Interviewer: The target is a DUF2288 domain-containing protein from Pseudomonadota: MRQPTLEDIDRAQVNLETAQIAWRELQPYFARGATVAVKAELDLVEVAFQMSKDNRPQVAQWLERGQIGRVTDEQALAWYEADTLVWAVVARPYVLVQEEKRPT

The starting design is a 76-residue minibinder: SRARRKRKKRKLIAILIMLMEGLPSETKFKVRKAFQEVVKSGDFSKEKFESLASKLKEIDPRVGERAEEAFAKMFQ

In silico complex, binder last:
Amino acid sequence: MRQPTLEDIDRAQVNLETAQIAWRELQPYFARGATVAVKAELDLVEVAFQMSKDNRPQVAQWLERGQIGRVTDEQALAWYEADTLVWAVVARPYVLVQEEKRPT
Amino acid sequence: SRARRKRKKRKLIAILIMLMEGLPSETKFKVRKAFQEVVKSGDFSKEKFESLASKLKEIDPRVGERAEEAFAKMFQ
């Protein structure tokens, strides 16, 4: 294997900081508009990594395509009622969340 | 001291990446969980890394031996 790059190390750190948590535990963050939903086609770790690097063009593109966006009231209610587990990671000032799917 | 602890954390993560190469998925998962506990603890002492190496040897003896060698170099 080639030597890991600084980016490899940073992505691995984001992955280590990613946690599975019940959506109900994130209500304080949702209440103040700090939760960002990440669609299933995106890699949660990659989104968090790019946000940590302040990659504004990439983030703007994801927003424009609707691939990330603040959790809506409708989505939040559905997850709350279903007691959904989500993958979560902090990308200050936000918490990024993604619905559980099969591990990769 | 804070800067030294940050450098040790980055080095620990680099070692994790190198150790993971070629491992079966189940072994990768166990190794990653062991490293995650150390990173979350914030304790990057020699004693903590020796404990980590011992845990890794229980998971896979070859992984643990490689980790022990890499950790020893961090404290030379």

Where does it sit?

Designer: Against the target's N-terminal loop and the following helix. None of these binders has been made or assayed; structures and outcomes alike are predictions. Each design is compared with the parent, the best binder so far.

Interviewer: Take p.Arg10Lys + p.Ala14Leu + p.Ile17His. Binder Arg10 forms a salt bridge with target Asp10, Ala14 meets target Ile9, and Ile17 lies against target Pro4, Asp8, Ile9 and Ala12. Does this design hold on as well?

Designer: No, it is predicted to hold less well, with no reliable placement. Larger or more polar side chains may fit poorly around target Ile9, but no single mutation can be blamed.

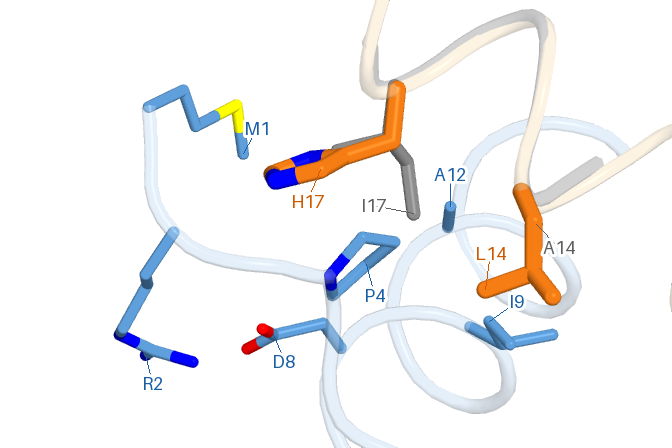
Binder p.Ile17His + p.Ala14Leu overlaid on the parent's pose near target Pro4 and Ile9, with old side chains gray, new ones orange and target residues blue. Here and below, any dashes link polar atoms that lie close in one sampled model; the text goes by what most predictions agree on, which may be fewer bonds.

Interviewer: In p.Lys9Tyr + p.Met18Trp, the original lysine grazes target Gln13 and the methionine rests on target Pro4. Is the effect on affinity positive, negative or null?

Designer: Negative, by prediction, and the pose is uncertain. Either aromatic ring might be harder to accommodate than the flexible chain it replaces.

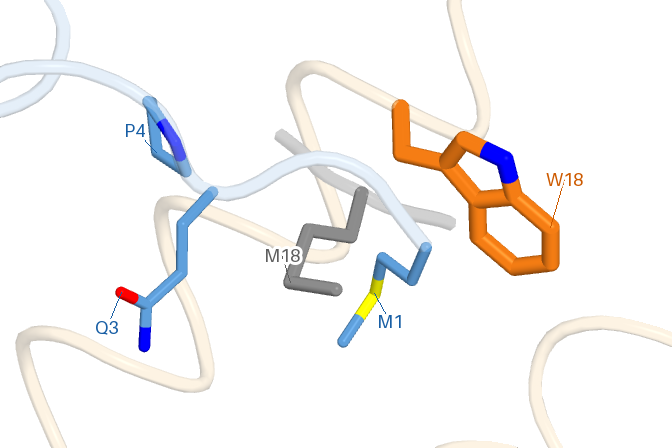
Binder p.Met18Trp beside target Met1, Gln3 and Pro4.

Interviewer: Consider p.Glu21Gln + p.Arg32His. Binder loop residue Glu21 touches target Met1 and hydrogen-bonds to its backbone; Arg32, in the binder's second helix, meets target Leu16. Claim: this binds better. Agree or disagree?

Designer: Agree, predicted binding improves, and this becomes the parent. Both replacements keep the same contacts, leaving the gain unexplained.

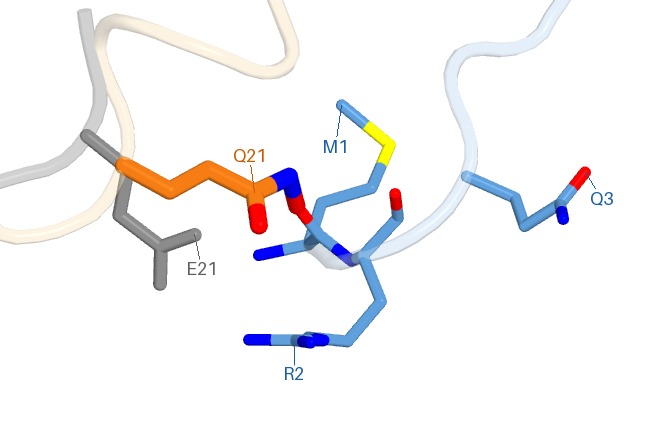
Binder p.Glu21Gln beside target Met1, Arg2 and Gln3.

Interviewer: Suppose p.Ile17Val shortens the first-helix isoleucine lying against target Pro4, Asp8, Ile9 and Ala12. What happens to binding?

Designer: Predicted binding increases greatly, and the mutation is kept. Valine retains only target Pro4 and Asp8, but binder Arg10 gains a hydrogen bond to target Gln13, and binder His32 reaches target Asn15. Removing one carbon may let the helices settle together more comfortably.

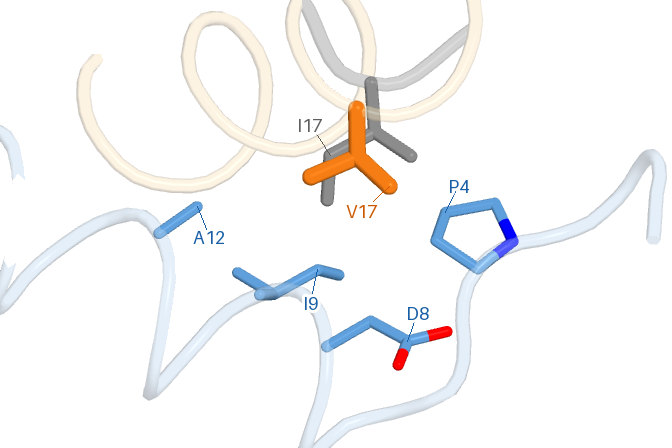
Binder p.Ile17Val among target Pro4, Asp8, Ile9 and Ala12.

Interviewer: Now p.Met18Glu + p.Gln21Pro + p.His32Lys. The methionine touches target Pro4, the glutamine hydrogen-bonds to the target backbone at Met1 and Arg2, and the histidine meets target Asn15 and Leu16. Is the hold as good?

Designer: No, the modelled hold is weaker. Glutamate still touches target Pro4 and lysine hydrogen-bonds to target Asn15, but proline makes no lasting contact. Its inability to donate hydrogen bonds may contribute, as may lost packing against target Leu16.

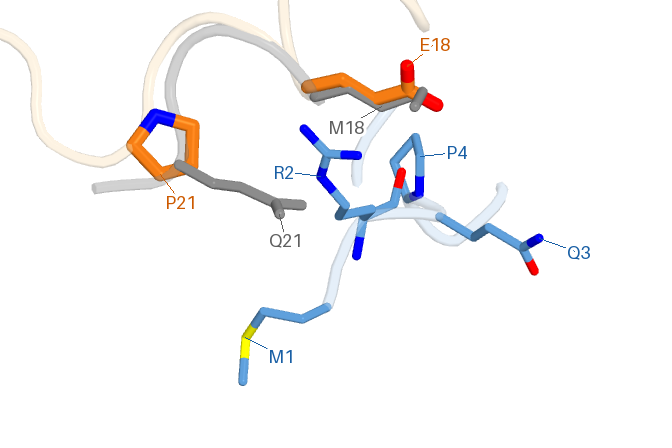
Binder p.Met18Glu + p.Gln21Pro beside target Met1 through Pro4.

Interviewer: With p.Arg4Glu + p.Leu16Tyr + p.Phe44Tyr, only binder Leu16 starts in steady contact, against the target's own Leu16. Positive, negative or null?

Designer: Positive for predicted affinity, so all three carry forward. Binder Tyr16 spans target Ala12 and Leu16, while the other two stay off the interface. The ring plausibly covers more nonpolar surface, though its contribution is not isolated.

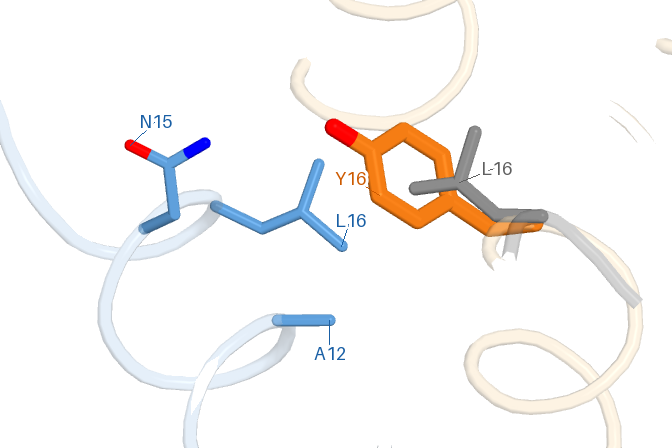
Binder p.Leu16Tyr beside target Ala12, Asn15 and Leu16.

Interviewer: Then p.Lys9Tyr alone. This lysine now lies against target Gln13 and forms a salt bridge with target Glu17. Claim: tyrosine makes a better binder. Agreed?

Designer: Disagree; predicted binding is far worse, without a dependable pose. Neutral tyrosine cannot replace the charge pairing, which probably matters here.

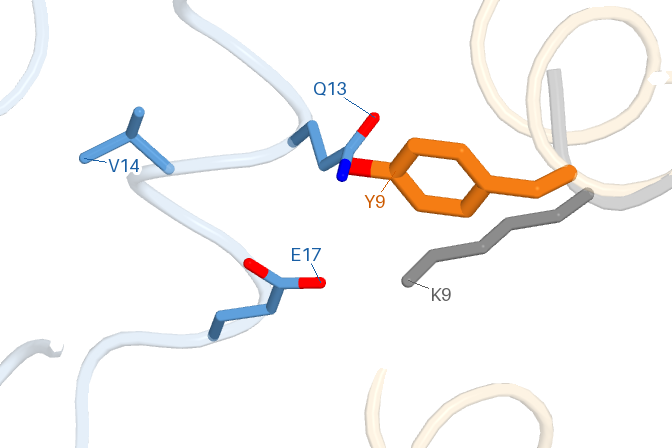
Binder p.Lys9Tyr overlaid on the parent's pose near target Gln13 and Glu17.

Interviewer: Consider p.Arg10Val + p.Val39His. The arginine touches target Ile9, pairs with Asp10 and hydrogen-bonds to Gln13; the second-helix valine meets target Leu16. What happens to binding?

Designer: It falls sharply in the prediction. Histidine keeps target Leu16, but binder Val10 only brushes target Ile9. Although binder Tyr16 gains a hydrogen bond to target Asn15, binder Lys9 loses both partners and binder Ile13 loses target Leu16. Removing the arginine may unsettle the first helix.

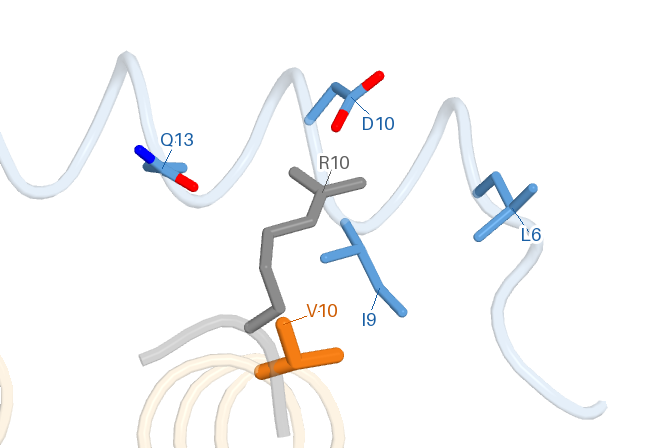
Binder p.Arg10Val beside target Ile9, Asp10 and Gln13.

Interviewer: With p.Tyr16Trp, the ring covering target Ala12 and Leu16 grows. Does the binder hold on as well?

Designer: No, its computed hold is much weaker. Tryptophan keeps both partners, but binder Arg10 loses its hydrogen bond to target Gln13, Val17 leaves target Asp8, and His32 leaves target Asn15. The bulkier ring may wedge the surfaces apart.

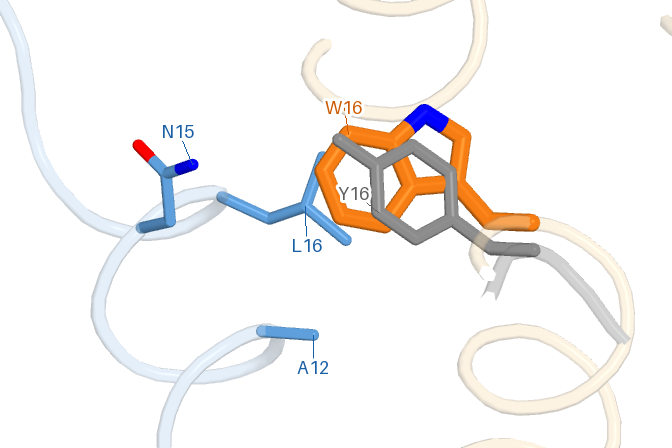
Binder p.Tyr16Trp beside target Ala12, Asn15 and Leu16.

Interviewer: Take p.Arg10Gly + p.Ile13Phe + p.Phe35Ala. The arginine engages target Ile9, Asp10 and Gln13; the isoleucine nestles among target Ile9, Ala12, Gln13 and Leu16; the phenylalanine grazes target Leu16. Is the effect positive, negative or null?

Designer: Strongly negative, as modelled, with no trustworthy placement. A lost salt bridge, a helix loosened by glycine and crowding by binder Phe13 are all possible causes.

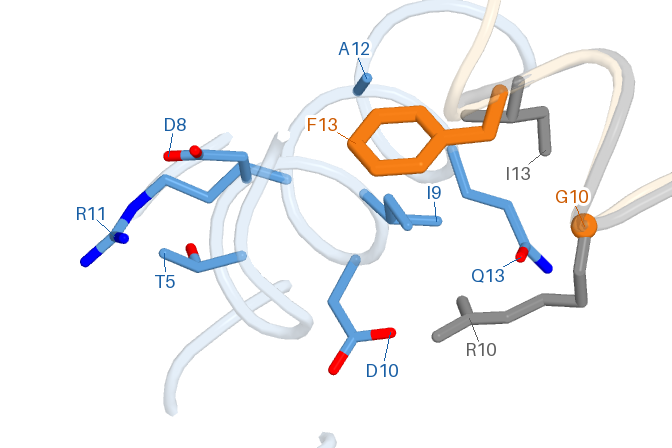
Binder p.Ile13Phe + p.Arg10Gly overlaid on the parent's pose near target Ile9, Asp10, Ala12 and Gln13.

Interviewer: In p.Ile13Ser + p.Val39His, that same isoleucine changes, along with the valine touching target Leu16. Claim: this beats the parent. Agree or disagree?

Designer: Disagree; it is expected to bind far worse. Histidine keeps target Leu16, but serine reaches only target Gln13, which loses its packing with binder Lys9 and hydrogen bond with binder Arg10. Small, polar serine probably leaves the hydrophobic patch poorly covered, though histidine may share the blame.

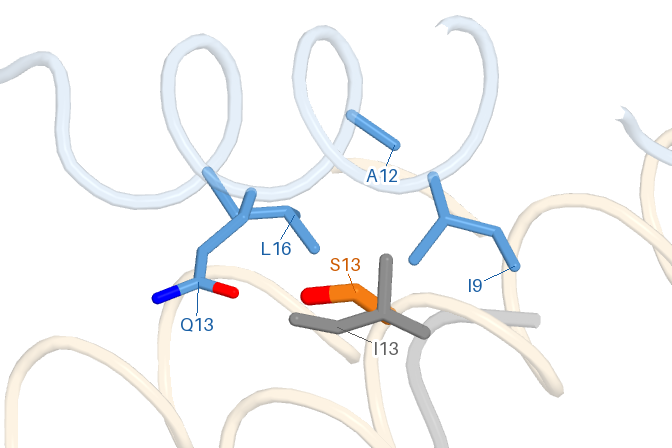
Binder p.Ile13Ser among target Ile9, Ala12, Gln13 and Leu16.

Interviewer: Next, p.Met18Glu + p.Lys48Arg + p.Ile59Val. The methionine lies along target Met1, Gln3 and Pro4; the others, in the binder's third helix, lack steady target contacts. What happens to binding?

Designer: Predicted binding stays about level, and the parent remains. Glutamate still touches target Met1 and Pro4, suggesting some tolerance here and that its earlier companion mutations caused that design's decline.

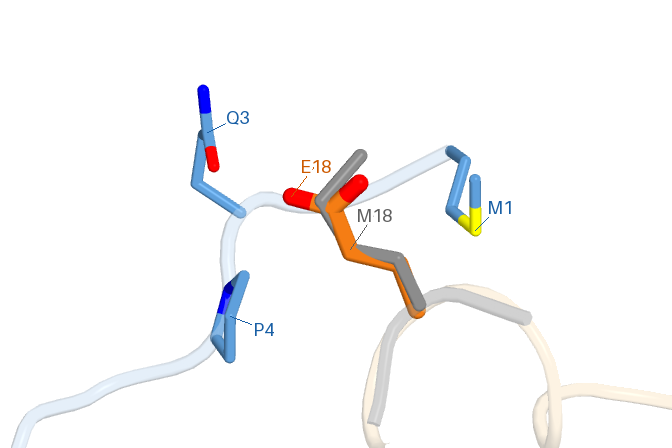
Binder p.Met18Glu beside target Met1, Gln3 and Pro4.

Interviewer: On its own, p.Arg10Ala replaces the arginine engaging target Ile9, Asp10 and Gln13. Is the hold as good as before?

Designer: No, it is predicted to be far weaker, and the pose is unresolved. This isolates the arginine: a methyl group presumably cannot supply its reach, charge or hydrogen bonding.

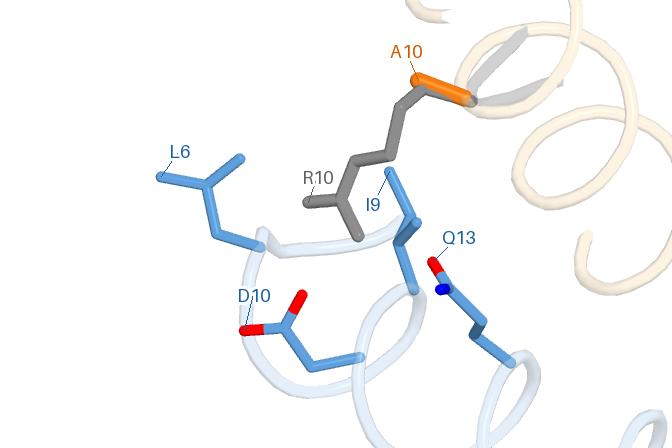
Binder p.Arg10Ala overlaid on the parent's pose near target Ile9, Asp10 and Gln13.

Interviewer: Consider p.Gln36Lys + p.Lys40Ile + p.Arg66Gly. The glutamine touches target Leu16 and hydrogen-bonds to the target backbone at Leu16 and Thr18. The lysine skims target Ala19, and the fourth-helix arginine meets target Met1. Positive, negative or null?

Designer: Negative for computed affinity. Binder Lys36 keeps the packing but hydrogen-bonds only to target Thr18, Ile40 meets target Glu17, and Gly66 loses target Met1. Either lost contact could matter, as could placing a nonpolar group against an acid.

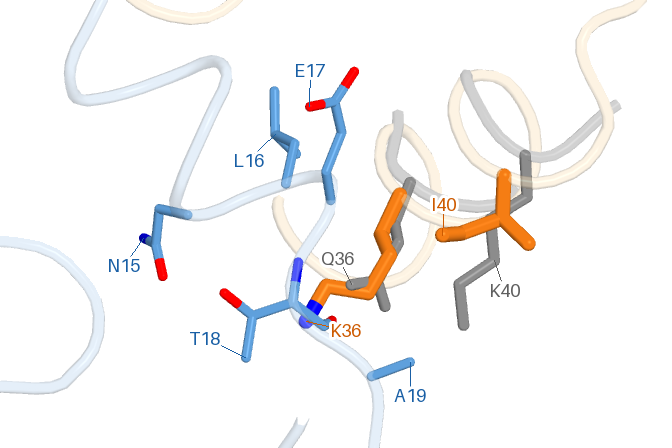
Binder p.Gln36Lys + p.Lys40Ile beside target Leu16 through Ala19.

Interviewer: Now p.Tyr16Met + p.Gln21Val + p.Lys40Arg. The tyrosine covers target Ala12 and Leu16, the glutamine touches target Met1, and the lysine skims target Ala19. Claim: binding improves. Agreed?

Designer: Disagree; modelled binding is much worse. Methionine keeps only target Leu16, valine brushes target Met1, and arginine grazes target Thr18 and Ala19. Binder Val17 also loses target Asp8, and Val39 loses target Leu16. Losing the ring's broad coverage may contribute.

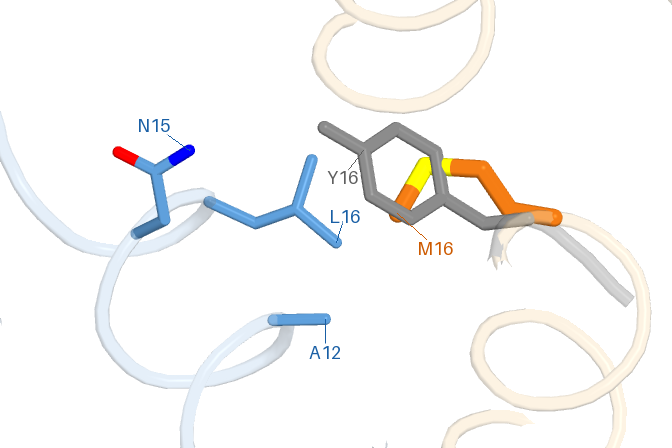
Binder p.Tyr16Met beside target Ala12, Asn15 and Leu16.

Interviewer: Suppose p.Arg10Phe puts a ring where arginine meets target Ile9, Asp10 and Gln13. What happens to binding?

Designer: Predicted binding drops steeply. Phenylalanine rests against target Leu6 and Ile9, but nonpolar packing apparently cannot replace the salt bridge and hydrogen bond.

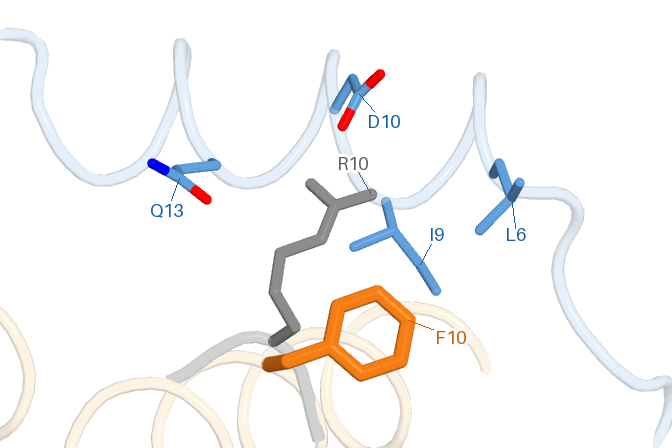
Binder p.Arg10Phe beside target Leu6, Ile9, Asp10 and Gln13.

Interviewer: With p.Arg10Val + p.Met18His + p.His32Phe, that arginine changes alongside the methionine on target Met1, Gln3 and Pro4 and the histidine on target Asn15 and Leu16. Does this hold as well?

Designer: No, far less well in the prediction. Valine has no lasting contact, and binder His18 merely grazes target Gln3. Phenylalanine keeps both partners and adds target Thr104, while binder Lys40 hydrogen-bonds to target Thr18's backbone. Those gains probably cannot offset the missing arginine, though the other mutations may also hurt.

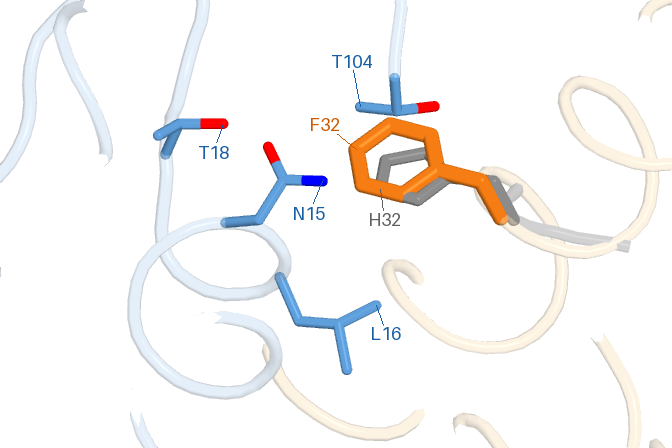
Binder p.His32Phe beside target Asn15, Leu16, Thr18 and Thr104.

Interviewer: Which design comes out best?

Designer: The one carrying p.Arg4Glu + p.Leu16Tyr + p.Ile17Val + p.Glu21Gln + p.Arg32His + p.Phe44Tyr, with a confidently modelled interface and far better predicted binding than the start: SRAERKRKKRKLIAIYVMLMQGLPSETKFKVHKAFQEVVKSGDYSKEKFESLASKLKEIDPRVGERAEEAFAKMFQ

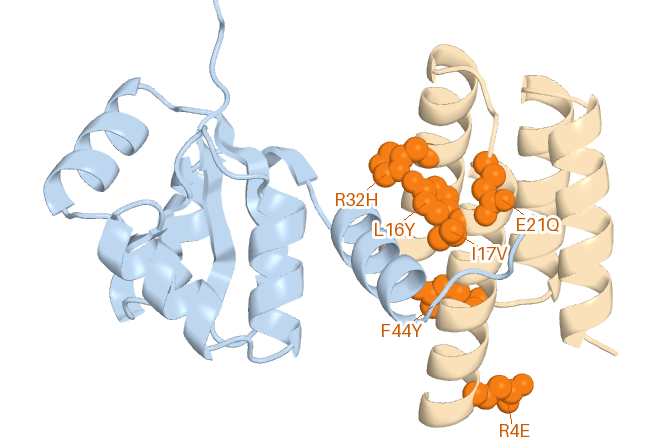
The final complex, with the target pale blue, the binder pale orange and side chains that differ from the start as orange spheres.

Interviewer: What does this target want from a binder?

Designer: The predictions favor a first helix combining charge pairing with closely fitted packing. Binder Lys9 and Arg10 pair with target Glu17 and Asp10, while hydrophobic binder Ile13 sits among target Ile9, Ala12 and Leu16. Size matters nearby: binder position 17 prefers valine to isoleucine, and position 16 prefers tyrosine to tryptophan.

Binder His32, Gln36 and Val39 gather around target Leu16, the glutamine adding backbone hydrogen bonds. Binder Met18, Gln21 and Arg66 meet the target's N-terminal loop, with position 18 appearing to tolerate glutamate.

The predictions argue against removing the positive charges at binder positions 9 and 10 or oversizing positions 16 and 17. Less certainly, because other mutations accompany them, they disfavor serine or phenylalanine at 13 and proline or valine at 21.